The target is an archaeal protein containing a Roadblock/LAMTOR2 domain. Its site combines strands, their connecting loop and a neighbouring hydrophobic helix face, and the binder is a nanobody.

Target sequence: MEATCMPRKKKTVQNLAAVTEPLTVETSTNDLRARLDEIKAYDSVIGYILRNSTSAAIDLKDPTKIIDYAILSSSALDASQKMSELFNLGDVKDIIVEGKDVKVLSLTVDENKISVFMEKNADCGKILKKLRVA

Starting nanobody: QVQLVESGGGLVQAGDSLRLSCAASGRTGLILELGWFRQAPGKERERVASIVWQGGITDYADSVKGRFTISRDNAKRTLYLQMNTLKPEDTAVYYCAARDFDLNDYWGQGTQVTVSS

The predicted pose of the binder on its target:
Amino acid sequence: MEATCMPRKKKTVQNLAAVTEPLTVETSTNDLRARLDEIKAYDSVIGYILRNSTSAAIDLKDPTKIIDYAILSSSALDASQKMSELFNLGDVKDIIVEGKDVKVLSLTVDENKISVFMEKNADCGKILKKLRVA
Amino acid sequence: QVQLVESGGGLVQAGDSLRLSCAASGRTGLILELGWFRQAPGKERERVASIVWQGGITDYADSVKGRFTISRDNAKRTLYLQMNTLKPEDTAVYYCAARDFDLNDYWGQGTQVTVSS
Repeated sequence: MEATCMPRKKKTVQNLAAVTEPLTVETSTNDLRARLDEIKAYDSVIGYILRNSTSAAIDLKDPTKIIDYAILSSSALDASQKMSELFNLGDVKDIIVEGKDVKVLSLTVDENKISVFMEKNADCGKILKKLRVA
Repeated sequence: QVQLVESGGGLVQAGDSLRLSCAASGRTGLILELGWFRQAPGKERERVASIVWQGGITDYADSVKGRFTISRDNAKRTLYLQMNTLKPEDTAVYYCAARDFDLNDYWGQGTQVTVSS
């Protein structure tokens, strides 16, 4: 997976800040972690993995599942990259893998790879809104 | 991008104790799991013990449970294997191994442990 990001300027109302930082906002790892901690507080959320090129943070309600969920996260992100290359999709916004009991939402924000693990009935749209800007 | 260096092997007598160390360097912030493996002459390499780096969950092969203890020192980025009540069948080359969050595997060069009767 290649995470190439061009920073965008802040966005504005239609003519004033039309090109102001487009709503693509670079989010620091600490800022994303704070958002992920809020998301983890949802009853339907099992935990998350957040990683970049140098470090990883993992926070699961059941730490005995860390290896399984790390493999699931890495596999989902790798699959999305391969599908993008095979079909020339460009940057994949996110991937959702839903199993019998657990659902994973994986995405890249800037150069941060994120996986959120949740119960299958959880609202991925709500989580995506919290993690993305614009 | 992770380098692993083992130390602490040697020749000991049955019943003795020995402590192996594995120093990790490089991109250690991405390590998911570390472990010790061993290979005796004429046998397949086998997992001895492992530890999930975050959270510290451990797992042991049945043949070493109760005698060996895996532990870590996060500040020193060092993995340990305390081997107590050593038996001749513990004789092997012991390898430190790590797996990162991208599922890449890294191996040390190994350290010989020889347990004489």

Numbering is sequential along each chain and follows no antibody scheme. All complexes are computed models, so the outcomes drawn from them are predictions, not measurements.

Initially, binder G29 (CDR1) and Q54 (CDR2) hydrogen-bond to the backbone of the target strand carrying A56 and I58. Binder L32, E33, V52 and L103 cover the helix, while F101 (CDR3) spans strands and helix. Each step alters the baseline, the best design so far, and every swap is in the binder.

## Step 1: Q54→V and I57→V

The Q54→V and I57→V change seems to hurt predicted binding. Glutamine hydrogen-bonds to the backbone of target A56 and I58, whereas valine can only rest against target E21, L23 and I58. Binder residue 57 moves from target T64 to V13 and P63, and binder F101 loses its backbone hydrogen bond to target R51. The missing bonds plausibly outweigh the new packing, and neither swap is kept.

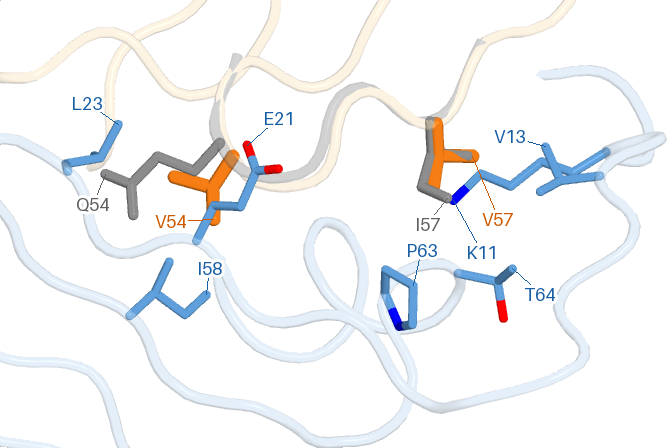
Q54→V and I57→V near target V13, E21, L23, I58, P63 and T64, with old side chains gray, new ones orange and target residues blue. Each close-up shows one of several predicted models, with close polar atoms joined by dashes; some don't hold up in repeat predictions, and the text doesn't count them.

## Step 2: F101→S and D102→N

For F101→S with D102→N, the prediction is a large decrease in binding. In the baseline, the phenylalanine lies against target I49, R51, A56 and A70, and the aspartate forms salt bridges with target R51 and K113. The variant cannot be placed reliably, perhaps because CDR3 loses both hydrophobic bulk and charge. The baseline stands.

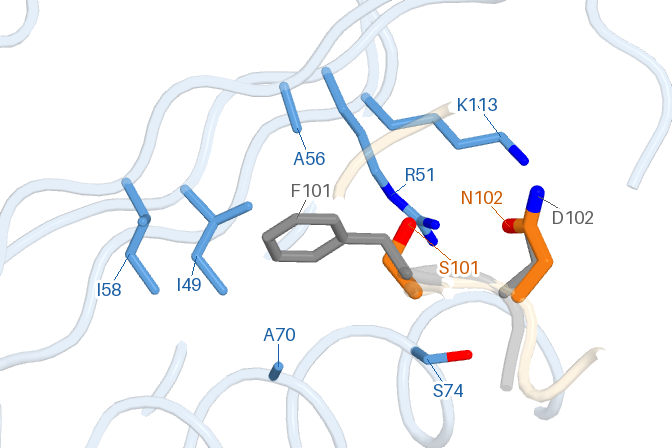
F101→S and D102→N, overlaid on the earlier pose beside target I49, R51, A56, A70 and K113.

## Step 3: V52→I and Q54→F

V52→I with Q54→F probably impairs binding severely, according to the model, and yields no dependable pose. The valine normally meets target I66 and I67, where a larger residue might be crowded. Phenylalanine also cannot reproduce glutamine's hydrogen bonds to the strand. Both swaps are dropped.

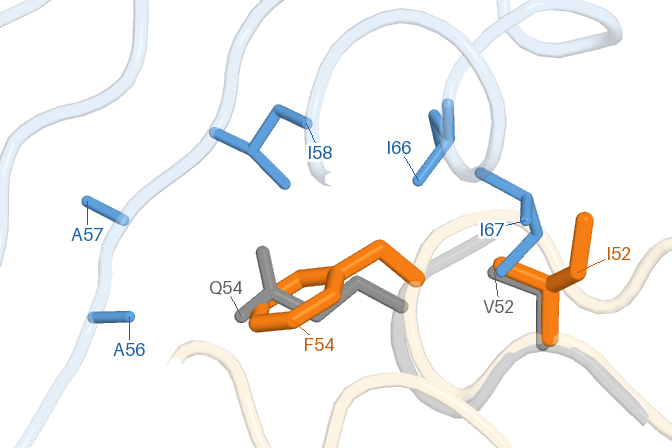
V52→I and Q54→F, overlaid on the earlier pose beside target A56, I58, I66 and I67.

## Step 4: Q54→I and F101→I

The Q54→I and F101→I change appears to weaken modelled binding and is set aside. In a shifted pose, binder I54 still touches target I58 but makes no hydrogen bonds to the strand. Binder I101 meets target R51 and I58, giving up I49, A56, A70 and the bond to R51. Hydrophobic character alone seems insufficient for this pair.

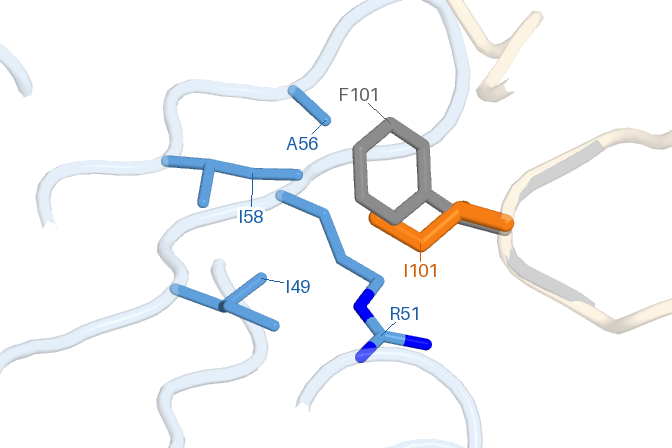
F101→I near target I49, R51, A56 and I58, with the old binder overlaid on the new pose.

## Step 5: L30→W and L103→I

For L30→W with L103→I, predicted binding increases. In CDR1, leucine touches target S53, T54 and S55, while tryptophan trades S53 for R51 and A56. Binder I103 keeps target I71 but leaves S74. Binder D102 loses both salt bridges, and F101 no longer packs against target R51. The broad indole may compensate by covering more strand surface, although neither swap is tested alone. Both enter the baseline.

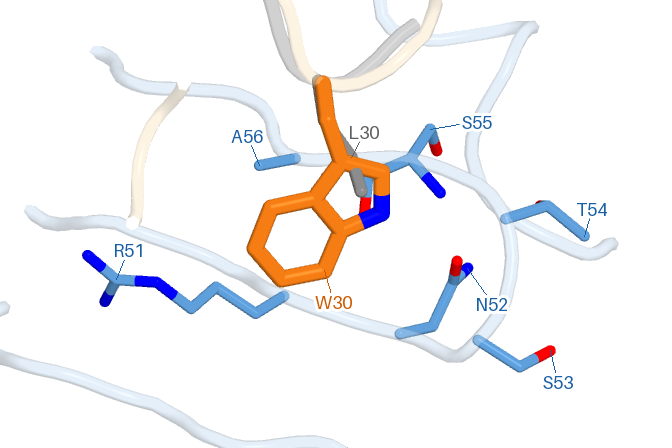
L30→W near target R51 through A56, with the old binder overlaid on the new pose.

## Step 6: Q54→R and F101→V

Q54→R with F101→V probably impairs binding, the model suggests. Arginine only grazes target A57 and I58, forfeiting glutamine's hydrogen bonds. Valine contacts target R51 and A56 but lacks the ring's reach to I49, I58 and A70. The altered pose restores the salt bridge from binder D102 to target R51, apparently too little compensation. Neither swap is retained.

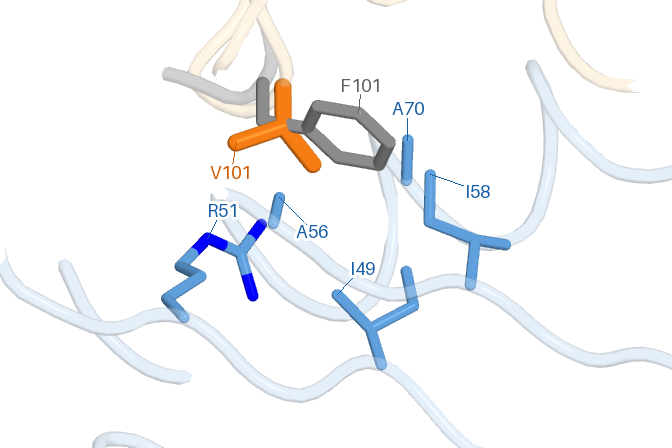
F101→V among target I49, R51, A56, I58 and A70.

## Step 7: G29→H and D59→S

The G29→H and D59→S change seems to hurt computed binding. The glycine pairs backbone to backbone with target A56, whereas histidine lies against target L23. As the binder shifts, its Q54 also loses the bond to target A56. Binder residue 59 has no lasting contact in either form, so disruption at the strand is the likelier cause. The baseline stays.

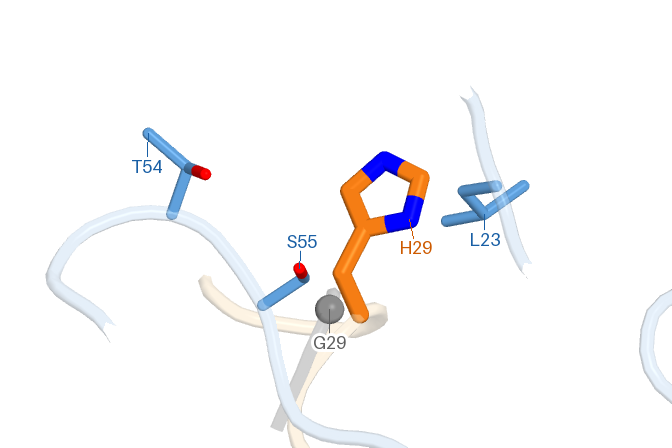
G29→H beside target L23, T54 and S55.

## Step 8: G29→V and T58→Y

For G29→V with T58→Y, predicted binding falls sharply, and both are discarded. Neither new residue holds a contact, where glycine bonds to target A56 and threonine brushes target T12. The pose moves, and binder Q54 loses both strand hydrogen bonds. Together with step 7, this suggests that the close backbone approach leaves little room for a side chain at binder position 29.

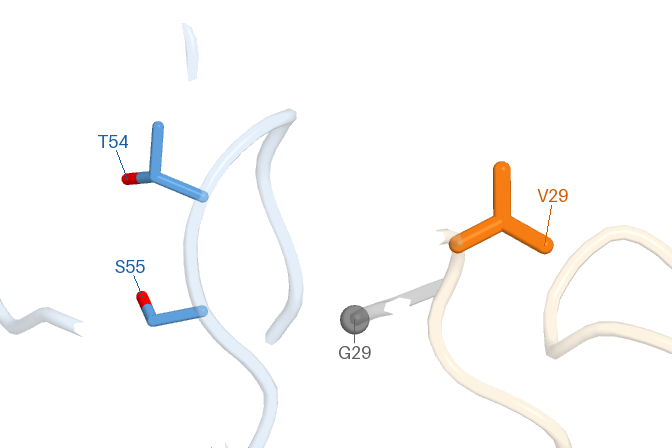
G29→V beside target T54 and S55.

## Step 9: Q54→Y and T58→R

Q54→Y with T58→R is expected to impair binding greatly. No reliable pose emerges, so the new contacts are unknown. The threonine has little contact to lose, which points tentatively to the glutamine: tyrosine has a polar tip, but lacks the amide geometry that suits the backbone of target A56 and I58. The baseline is unchanged.

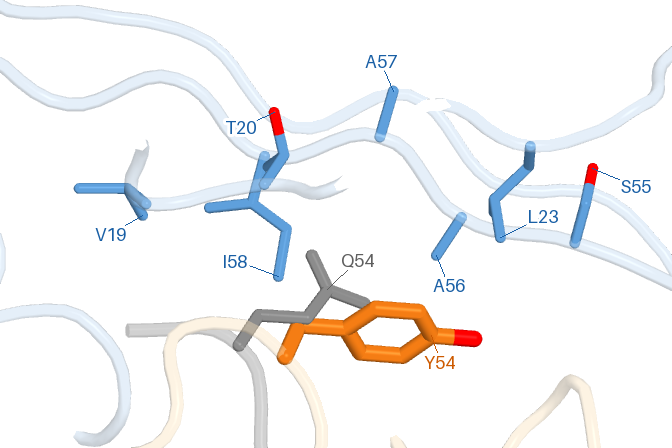
Q54→Y near target L23, A56, A57 and I58.

## Step 10: L32→R and V52→M

The L32→R and V52→M change appears to lower predicted affinity. Leucine covers target I67 and A70, while arginine merely skims I71. Methionine keeps target I67 but loses I66. The binder shifts, breaking its G29 bond to target A56 and bringing its R27 near the like charge of target R51. Compact nonpolar residues seem better suited to this helix, and the originals remain.

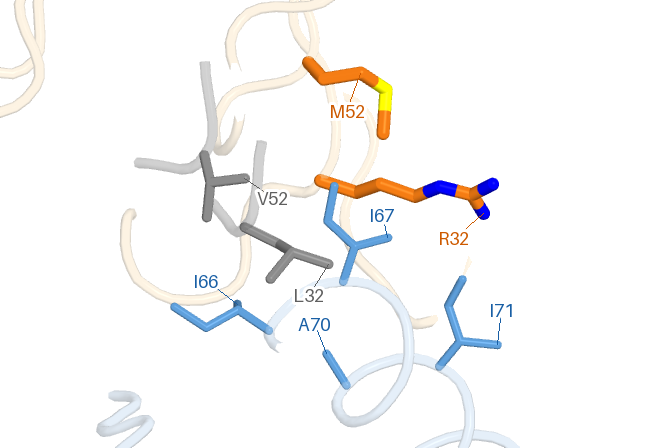
L32→R and V52→M beside target I66, I67, A70 and I71.

## Step 11: I57→L and T58→V

For I57→L with T58→V, predicted binding is about the same. In a shifted pose, leucine keeps target T64 and exchanges P63 for K11, T12 and V13, while valine meets target Q14. Binder E33 and D102 gain salt bridges to target K11 and R51, respectively. The contacts do not explain why these additions bring no benefit. Neither swap is carried forward.

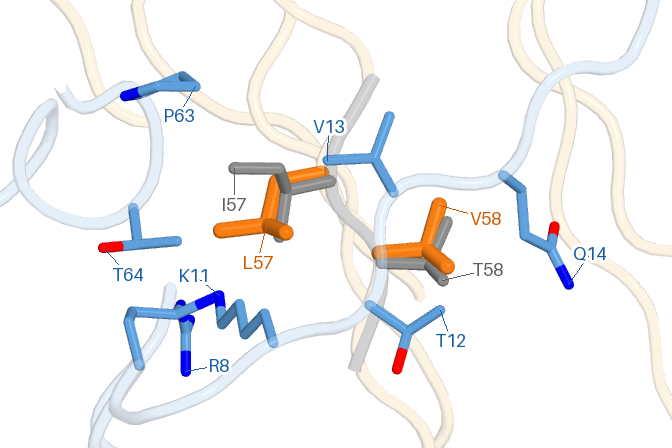
I57→L and T58→V near target K11 through Q14, P63 and T64.

## Step 12: W53→Y and D59→E

W53→Y with D59→E probably makes no difference to modelled binding. Neither CDR2 position engages the target consistently before or after, and the swaps preserve aromatic character and negative charge. The baseline is retained.

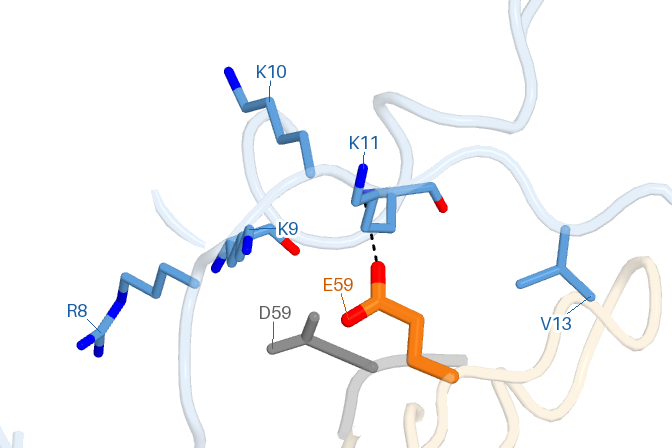
D59→E with target R8, K9, K10, K11 and V13.

## Step 13: R99→K and F101→I

The R99→K and F101→I change seems to hurt predicted binding. Lysine loses arginine's faint contact with target C5 and M6. Isoleucine preserves the strand contacts but no longer reaches target A70, and binder W30 leaves target A56 as the pose moves. A broken link between strands and helix may be responsible. Both swaps are dropped.

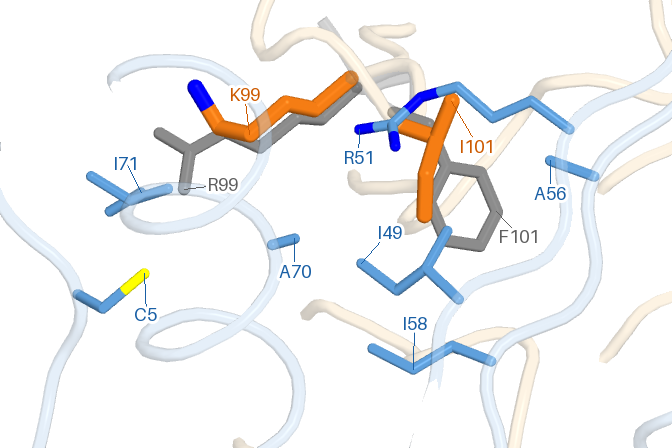
R99→K and F101→I with target C5, I49, R51, A56, I58 and A70.

## Step 14: W53→T and F101→I

For W53→T with F101→I, computed binding decreases, and the baseline holds. Binder residue 53 still has no stable contact. Isoleucine again misses target A70 and here also loses the backbone bond to R51, while the shifted binder Q54 releases target A56. The recurring loss implicates the missing phenyl ring, though an effect of threonine on loop shape remains possible.

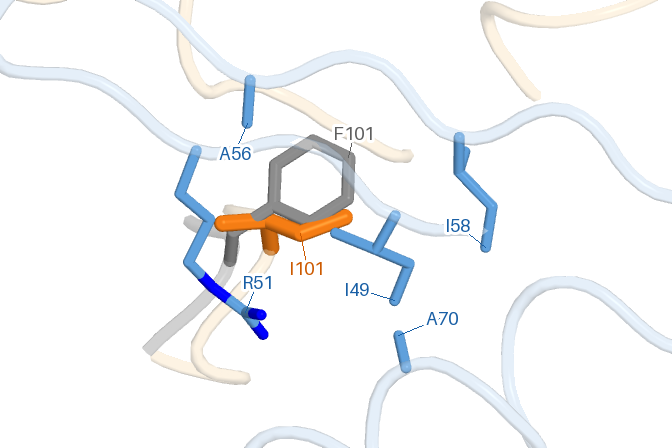
F101→I among target I49, R51, A56, I58 and A70.

## Step 15: G55→A and D59→S

G55→A with D59→S probably improves binding, according to the model, and both join the baseline. The pose adjusts, and alanine lightly touches target P63 and I66, where glycine has no persistent contact. Binder residue 59 remains disengaged. These contacts hardly explain the gain. Alanine may stiffen CDR2, or removing the charge may help indirectly.

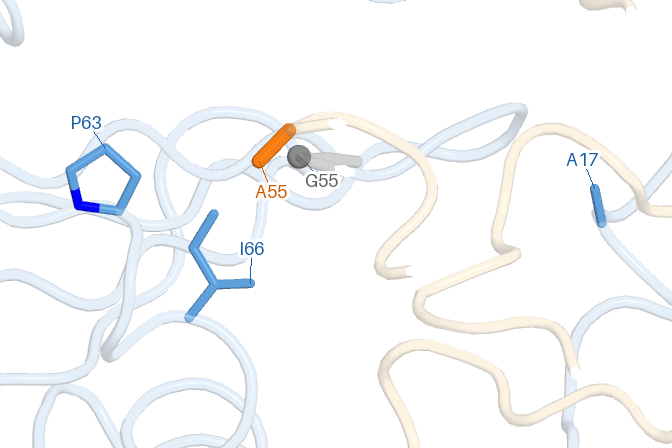
G55→A near target A17, P63 and I66.

## The resulting design

The best design carries L30→W, G55→A, D59→S and L103→I, and is predicted to bind far better than the start, with a confidently modelled interface.

Final sequence: QVQLVESGGGLVQAGDSLRLSCAASGRTGWILELGWFRQAPGKERERVASIVWQAGITSYADSVKGRFTISRDNAKRTLYLQMNTLKPEDTAVYYCAARDFDINDYWGQGTQVTVSS

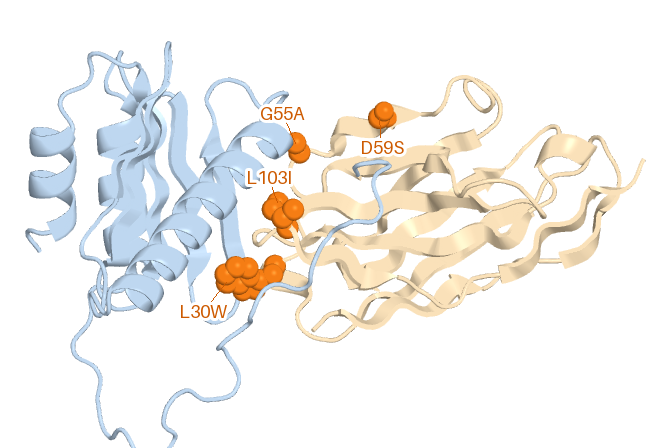
The whole final complex, with the target pale blue, the binder pale orange and side chains that differ from the start as orange spheres.

The predictions favor a binder that hydrogen-bonds to the exposed strand while covering the adjacent helix. This calls for glycine at binder position 29 and glutamine at 54, facing the backbone of target A56 and I58. Aromatic rings suit binder position 30, over the strands and loop, and 101, which reaches across to target A70. Compact aliphatic residues at binder positions 32, 52 and 103 match the helix, and another at 57 meets target P63 and T64. Alanine at binder 55 and serine at 59 are favored as a pair.

Salt bridges appear secondary: binder D102 pairs with target R51 in the final design, but also in several poorer ones. On the evidence of paired swaps, the predictions disfavor bulk at binder position 29, replacing the amide at 54, removing the ring at 101, and placing long or charged side chains against the helix at 32 and 52.